# Minibinder design against a Dinophyceae vacuolar protein sorting-associated protein 51 homolog

Target sequence: MEEEKISGRPHPAVLKATRSASQAVITHYALMSGQRLAHFFRNSVQSRNWMTVREPQEPRKVVEMVLREVHAFDAQLAGILGDPRKPKGSGDHQRRTLSRFKNSMELEMERLWAKKLQVFAPIPFNRNGAIVGILRIAFKALFEYMREETFGKFGLQQIQVDCAFIGEIVRDFVDADDASVLDSLLDEVVTSAQMRCVDPVLMDSSVVEARCDEKKKKFRFE

Starting binder: MDEIDELIELLEKLLLALDLYLQKAKDFIKEASSSDDDDDDDDDDDDDYYDYGFDYDDYEDDMMDIEQVEKAKKKVKELIEDLREEKRRR

The predicted pose of the binder on its target:
């Protein structure tokens, strides 16, 4: 009985388990959310004959749907992880054990994250990391969908316009260093489509920019 | 510095993340179920419009067990209360 009243200190194992559970939950959230975006991309790619696509005039509607989902994910994460993130803990001061807690908490947390996380890189428990993780999952899937299709000139150019608009808008949701990583993934998507293109003639970059600027004037996250 | 406060803060964030996951998972399941009875005739020739809905079967293997998440949420709440009570005793 004396132990319960005296030992209120966090146990290092409890803190470690809590951090691991937090990372597992956010990783599974990002996996589910990223795969939802990937599903939008998959349906939009597989439902179209990319050899007969007309000259693109604007980003496709699926791009708007994806960007609205990203905005919604960001708002949800901001409510949880957007607080002052600076954990001041310069060290680990947990030394004692909360013995009444250990077995029950650890067992439930182990069940949460025992499955399938090893297939995907862990996602940090913060707002920026979760959004980047979601987008990496979706863009890598989109890259693979390009490899399954054959594109005509205008189909390739539609992918250019779509990816350029996505890249422009997602910069508002992530840090600059991560935006560069995401831009590289989108460049890989376009390159993948280009390698699958019968007549690979890219749209001039100034025209791509004009198409995106025009869309940006009327795009709303609502 | 207060290690109990730091742990409580982390647990509170974990609890909110568990709630977020549960809400999203339930919404995905409901969305997939409700699209089953949809009549979609009278759609003619709009090449830019397709149904981009969620297909639960594609993602079921990657989802955490909702019942286990609910249990974990309950345990996290219990721990937060225990730690708050312990803090009051000090």
């Amino acid at each position: 009985m004396e132990e319960e009243k005296i030992s209120g200190r966090p146990h290092p194992a409890v803190l470690k388990a809590t951090r691991s559970a937090s990372q597992a939950v956010i990783t599974h959230y990002a996996l589910m959310s990223g795969q939802r975006l990937a599903h939008f991309f998959r349906n939009s790619v597989q439902s179209r004959n990319w050899m007969t696509v007309r000259e693109p005039q604007e980003p496709r509607k699926v791009v708007e749907m994806v960007l609205r989902e990203v905005h919604a994910f960001d708002a949800q994460l901001a409510g949880i992880l957007g607080d002052p993130r600076k954990p001041k803990g310069s060290g680990d001061h947990q030394r004692r054990t909360l013995s009444r807690f250990k077995n029950s908490m650890e067992l439930e947390m182990e069940r949460l994250w025992a499955k399938k996380l090893q297939v995907f890189a862990p996602i940090p428990f913060n707002r920026n990391g979760a959004i980047v993780g979601i987008l990496r999952i979706a863009f890598k899937a989109l890259f693979e969908y390009m490899r399954e299709e054959t594109f005509g000139k205008f189909g390739l150019q539609q992918i250019q316009v779509d990816c350029a608009f996505i890249g422009e808008i997602v910069r508002d949701f992530v840090d600059a260093d991560d935006a560069s990583v995401l831009d590289s993934l989108l460049d890989e998507v376009v390159t993948s489509a280009q390698m699958r293109c019968v007549d690979p003639v890219l749209m001039d970059s100034s025209v791509v920019e004009a198409r995106c600027d025009e869309k940006k004037k009327k795009f709303r996250f609502e | 510095m207060d290690e109990i406060d730091e742990l409580i803060e982390l647990l509170e964030k974990l609890l909110l993340a568990l709630d977020l996951y549960l809400q999203k998972a339930k919404d995905f399941i409901k969305e997939a179920s409700s699209s089953d009875d949809d009549d979609d005739d009278d759609d003619d020739d709009d090449d830019d419009y397709y149904d981009y809905g969620f297909d639960y079967d594609d993602y079921e293997d990657d989802m955490m067990d909702i019942e286990q998440v609910e249990k974990a949420k309950k345990k996290v709440k219990e721990l937060i209360e225990d730690l708050r009570e312990e803090k009051r005793r000090r």

All structures here, and all verdicts on whether a change helps, harms or maintains binding, are computed rather than measured.

## 1. Positions 14 and 64

The first mutant changes the binder's L to H at position 14 and M to K at position 64. L14, in the first helix, lies against the target's A21, S22 and V25, while M64, in a loop, meets target H28 and L112.

Predicted affinity falls sharply, and the starting design remains the current lead. No reliable bound arrangement emerges. Both replacements put polar groups where hydrophobic side chains met the target, so either could be responsible.

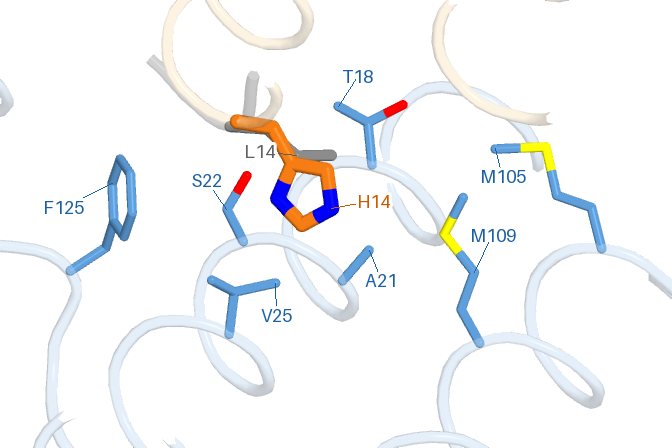
L to H at binder position 14, with the old side chain in gray, the new one in orange and target residues including A21, S22 and V25 in blue. Here and below, any dashes link polar atoms that lie close in one sampled model; a bond that most other predictions lack is treated as absent in the text.

## 2. Positions 28, 47 and 72

This mutant has F to D at position 28, D to E at 47 and A to M at 72. F28 rests against target M32 and R36, D47 has a backbone hydrogen bond with target R48, and A72 grazes target M109 and L112.

The result is a steep fall in predicted affinity, with no dependable pose. Losing the aromatic surface at 28 is a plausible cause, although the replacements cannot be separated.

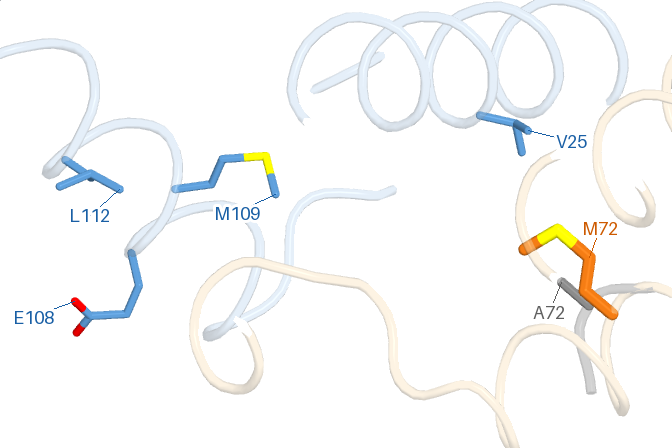
A to M at position 72, with target E108, M109 and L112.

## 3. Positions 28 and 53

The replacements are F to Y at position 28 and G to A at 53. F28 covers target M32 and R36, and the loop residue G53 has a backbone hydrogen bond with target H39.

Predicted affinity rises, and this mutant becomes the current lead. Y28 keeps the same partners, consistent with a site that suits an aromatic ring. A53 only brushes target H39 and N43, but the binder's neighboring F54 now reaches target F40. Alanine may stiffen the loop, though either replacement could supply the gain.

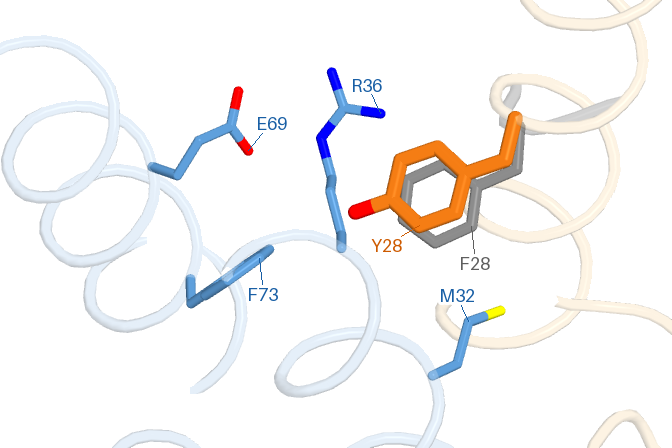
F to Y at position 28, with target M32, R36, E69 and F73.

## 4. Positions 3, 13 and 25

The first helix receives E to M at position 3, K to L at 13 and A to Y at 25. E3 touches target P10, K13 lies along target F125, and A25 just reaches target M32.

Predicted affinity falls a long way, and the binder cannot be placed with confidence. Tyrosine may be too bulky for position 25, but the other replacements remain suspects.

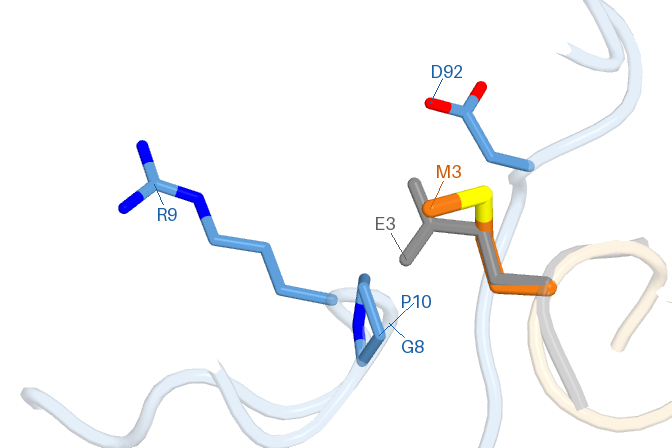
E to M at position 3, laid onto the earlier design's pose, with target R9 and P10.

## 5. Positions 3 and 76

Here the binder has E to Q at position 3 and V to T at 76. E3 sits against target P10, and V76, in the fourth helix, skims target M109.

A large fall in predicted affinity follows, with no trustworthy pose. Both replacements roughly preserve size, and the modest original contacts do not explain the loss.

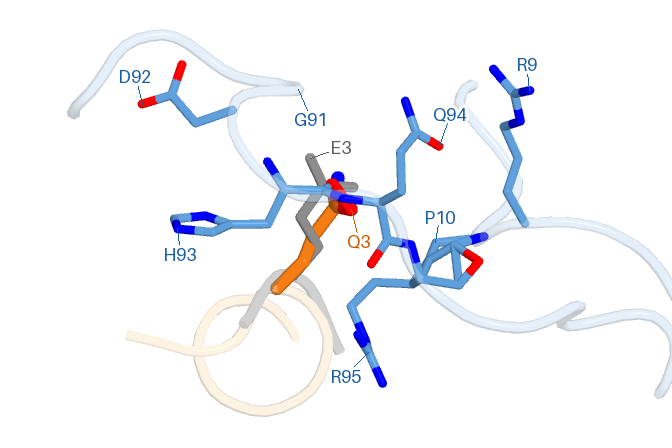
E to Q at position 3, with target R9, P10 and R95.

## 6. Positions 7, 9 and 83

This mutant combines L to F at position 7, E to M at 9 and L to R at 83. Only L7 has steady target partners, V14 and L15.

Predicted affinity falls heavily, and no convincing complex forms. The ring at 7 may crowd the target, or the charge at 83 may disturb the binder's own fold.

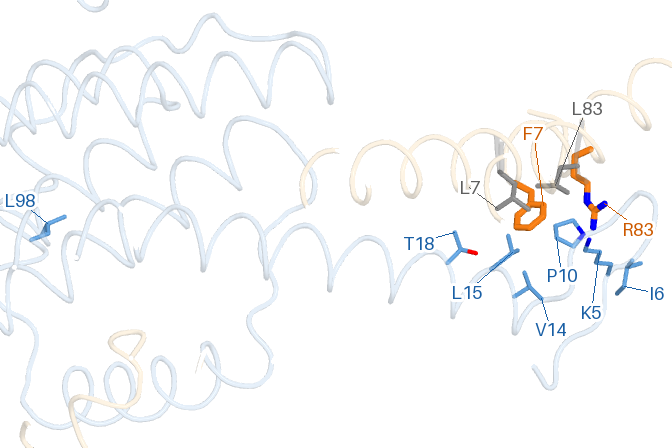
L to F at position 7 and L to R at 83, with target V14, L15, T18 and L98.

## 7. Positions 3 and 90

The replacements lie near the binder's ends: E to D at position 3 and R to L at 90. E3 contacts target P10, while R90 has no lasting partner.

Predicted affinity again falls sharply, leaving the pose uncertain. Every mutant lacking E3 has fared badly, which suggests that glutamate matters there. However, each carries other replacements, and the P10 contact explains little.

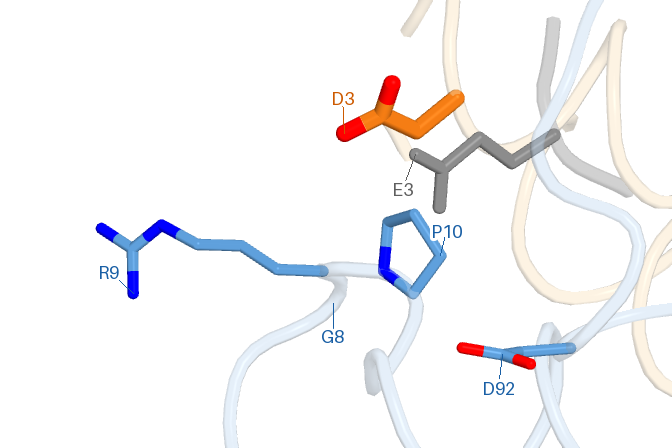
E to D at position 3, with target G8, R9 and P10.

## 8. Positions 51, 63 and 72

This mutant carries D to N at position 51, M to F at 63 and A to M at 72. D51 has no steady target contact, while M63 and A72 just graze target K115 and L112, respectively.

Predicted affinity rises, making this the current lead. N51 forms a backbone hydrogen bond with target N43, F63 settles against target L31, M32 and Q35, and M72 reaches target E108, M109 and L112. Elsewhere, binder K24 gains a hydrogen bond to target Q76, while binder F54 leaves target F40 and binder D58 loses its salt bridge to target R42.

Fuller hydrophobic packing probably outweighs those losses, though no replacement is isolated. Methionine at 72 also appears in mutant 2, so it seems unlikely to explain that fall alone.

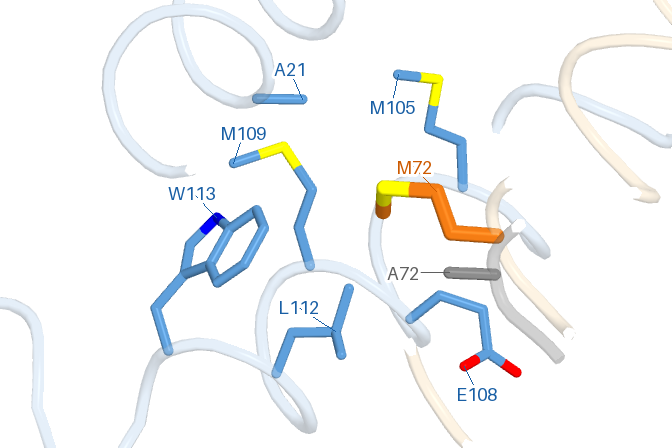
A to M at position 72, with target E108, M109, L112 and W113.

## 9. Positions 11 and 21

The first helix takes L to Q at position 11 and Y to H at 21. L11 touches target T18, and Y21 spreads across target H28, Y29 and M32.

Predicted affinity falls far below that of the current lead, and no reliable pose is found. Both replacements reduce the helix's hydrophobic face, probably undermining its fit.

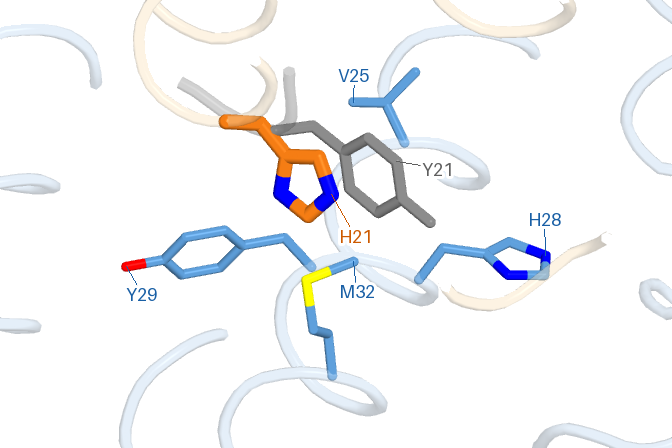
Y to H at position 21, laid onto the earlier design's pose, with target H28, Y29 and M32.

## 10. Positions 31 and 61

The replacements are E to R at position 31 and D to P at 61. E31 forms a salt bridge with target R36, and D61, in the third helix, brushes target K115 and K116.

The fall in predicted affinity is large. R31 puts a positive charge beside target R36, and P61 grazes target H28. The binder shifts, with its Y21 losing target Y29 and its K24 losing target F73 and Q76. Charge repulsion is a likely cause, and proline may also distort its helix.

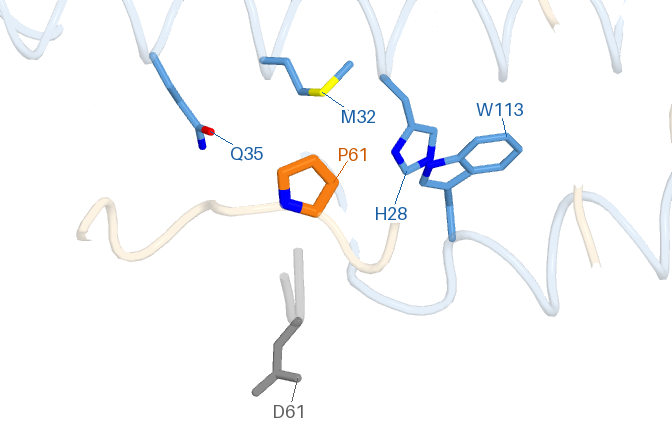
D to P at position 61, with the old binder laid onto the new pose near target H28, M32 and Q35.

## 11. Positions 4 and 17

This mutant has I to Q at position 4 and A to L at 17. I4 rests against target H11, and A17 against target F125.

Predicted affinity rises, and these replacements join the current lead. Q4 makes only glancing contact with H11, whereas L17 spans target V25, I26 and F125. Binder L7 and L10 gain contact with target T18, although binder K24 loosens from target Y29, M32 and F73. Leucine plausibly fills hydrophobic space that alanine leaves empty, but position 4 may also contribute.

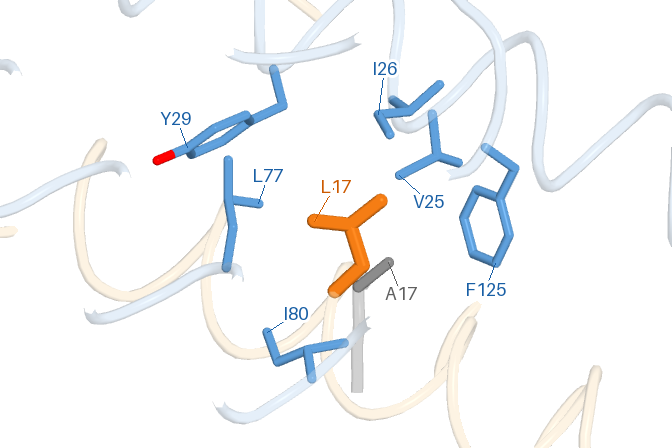
A to L at position 17, with target V25, I26 and F125.

## 12. Positions 16 and 75

Here the binder has L to A at position 16 and K to E at 75. L16 meets target I80, and K75 has no steady partner.

Predicted affinity holds about level, so the current lead stays. A16 still reaches I80, suggesting that a small side chain suffices. E75 lies near the like charge of target E108 without an evident net cost.

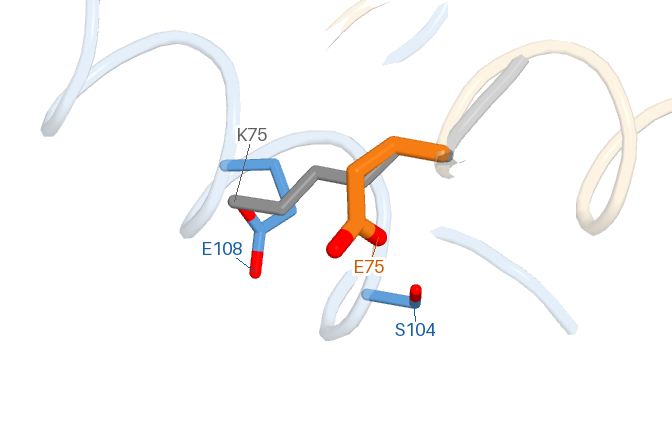
K to E at position 75, with the old binder laid onto the new pose near target S104 and E108.

## 13. Positions 14 and 17

The replacements are L to T at position 14 and L to V at 17. L14 contacts target A21, S22 and V25, and L17 contacts target V25, I26 and F125.

Predicted affinity falls. T14 hydrogen bonds to S22 but loses A21, while V17 trades I26 for target Y29. The pose moves, and binder E6 loses its salt bridge to target R19. These shorter, beta-branched residues probably fill the site less well, and both are less suited to a helix than leucine.

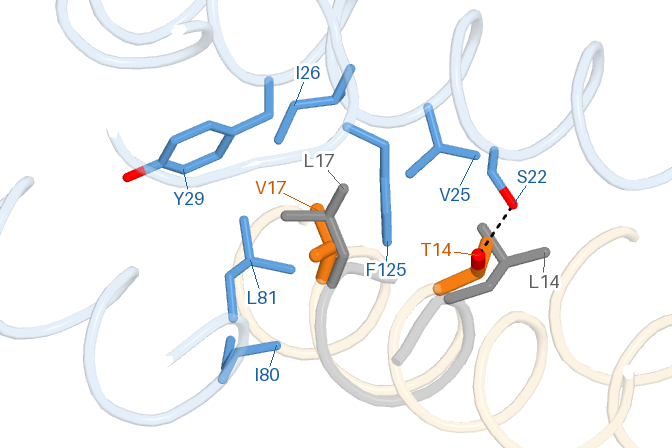
L to T at position 14 and L to V at 17, with target S22, V25, I26 and F125.

## 14. Positions 16, 58 and 82

This mutant combines L to A at position 16, D to R at 58 and D to K at 82. L16 touches target I80, while neither aspartate has a steady partner.

There is little change in predicted affinity, and the current lead is kept. A16 again retains I80, and K82 stays unengaged. R58 approaches the positive target R42, apparently with little penalty, perhaps because no salt bridge is sacrificed.

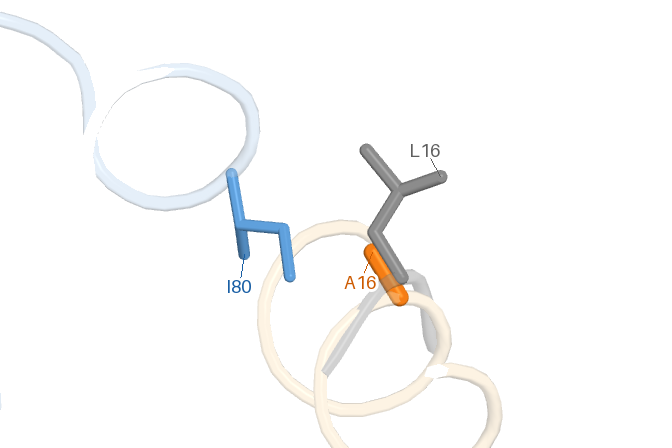
L to A at position 16, with target I80.

## 15. Positions 14, 24 and 55

The binder receives L to Y at position 14, K to L at 24 and D to H at 55. L14 lies against target A21, S22 and V25. K24 skims target Y29, M32, F73 and Q76, and D55 skims target H39.

Predicted affinity falls. Y14 adds target T18 and M109 and a hydrogen bond to target W113. L24 meets Y29 and M32, and H55 stays marginal. However, the binder shifts, and its L7, L10 and L18 lose target T18, F125 and V25, respectively. The larger ring may displace the helix, consistent with leucine fitting position 14 better than histidine, threonine or tyrosine.

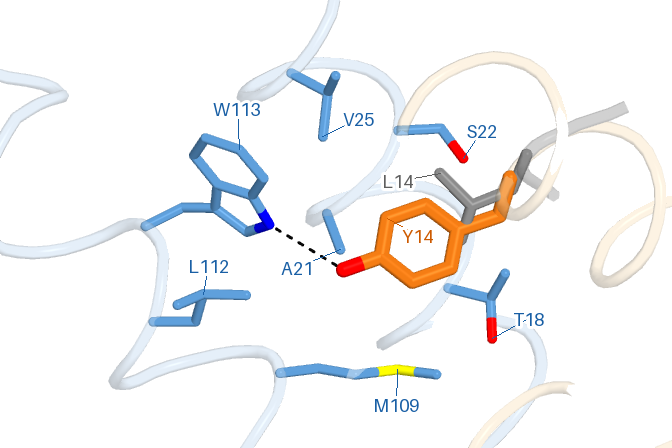
L to Y at position 14, with target A21, S22, V25 and W113.

## 16. Positions 16, 20 and 86

This mutant has L to H at position 16, L to G at 20 and E to D at 86. L16 meets target I80, L20 lies across target Y29, Q76 and I80, and E86 has no steady partner.

The combination brings a fall in predicted affinity and a shifted pose. H16 keeps I80 and D86 grazes target R9, but G20 only brushes Y29 and Q76. Glycine is the likeliest cause, since it removes a packing side chain and tends to destabilize helices.

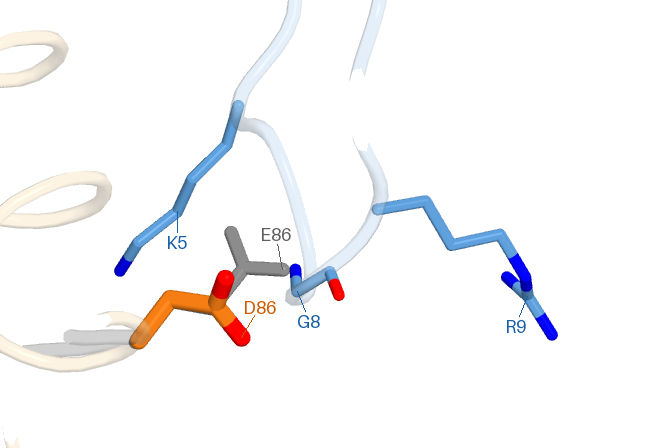
E to D at position 86, with target K5, G8 and R9.

## 17. Positions 24 and 43

The replacements are K to L at position 24 and D to P at 43. K24 lightly touches target Y29, M32, F73 and Q76, and D43 sits in a loop without steady target contact.

Predicted affinity is essentially unchanged, leaving the current lead in place. L24 rests against Y29 and M32, binder L17 also reaches Y29, and P43 remains unengaged. The added packing brings no evident benefit.

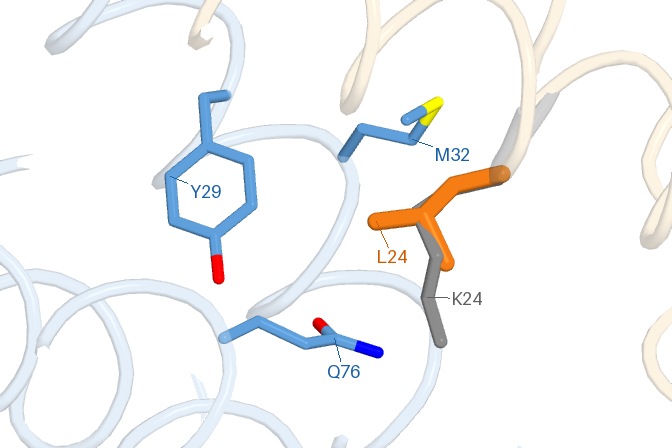
K to L at position 24, with the old binder laid onto the new pose near target Y29, M32 and Q76.

## 18. Positions 24 and 82

This mutant pairs K to L at position 24 with D to K at 82. K24 grazes target Y29, M32, F73 and Q76, while D82 has no steady partner.

Predicted affinity stays about the same, and the current lead stands. Despite a shift in pose, L24 again meets Y29 and M32, and K82 finds no partner. Leucine thus appears tolerated at 24, which points to position 14 or 55 for the fall in mutant 15.

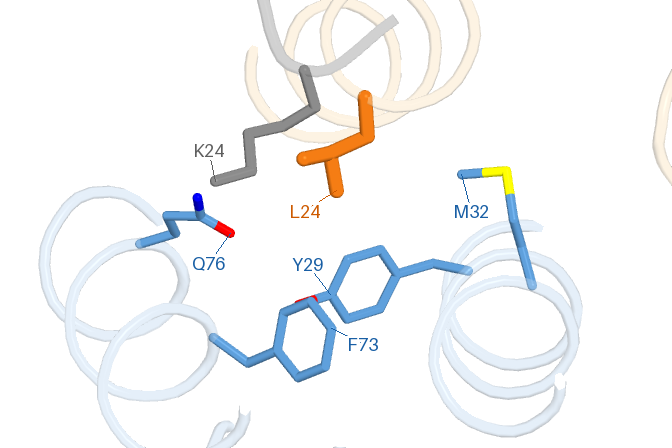
K to L at position 24, with target Y29, M32, F73 and Q76.

## The best design

Mutant 11 is the best overall, with a confidently modelled interface and predicted affinity far above the start. It carries the replacements from mutants 3, 8 and 11: Q4, L17, Y28, N51, A53, F63 and M72.

Final binder: MDEQDELIELLEKLLLLLDLYLQKAKDYIKEASSSDDDDDDDDDDDDDYYNYAFDYDDYEDDFMDIEQVEKMKKKVKELIEDLREEKRRR

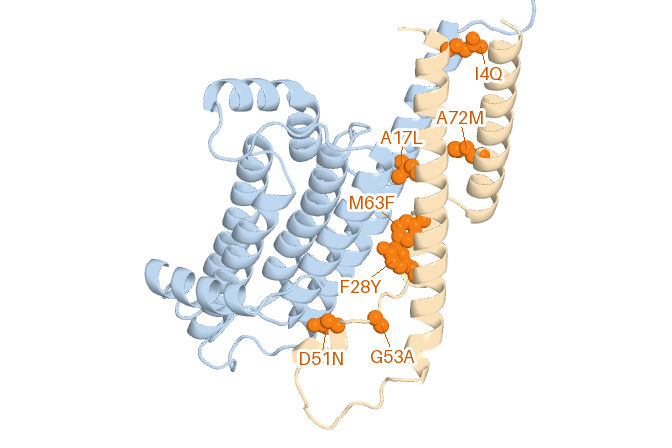
The final complex, with the target in pale blue, the binder in pale orange and side chains that differ from the start as orange spheres.

## What the predictions favor

The predictions favor a hydrophobic first helix laid along the target from V14 to R36. Binder leucines at 7, 10, 11, 14, 17, 18 and 20 form this face, with 14 and 17 flanking target V25 and 20 reaching target Y29 and I80. Aromatic rings suit binder positions 21, 28 and 63 around target M32, while binder F54 and Y59 cover target Q35 and H39.

Acidic residues complete the interface: binder E6, E31, D46 and D48 pair with target R19, R36, K61 and R60, respectively. E3 is worth keeping, although its role is unexplained. Binder positions 16, 24 and 82 appear more permissive.

Since replacements are tested together, the cautions are inferences. The predictions disfavor polar or bulky residues at 14, shorter ones at 17, glycine at 20, loss of hydrophobic surface at 11, 21 or 28, and a positive charge at 31.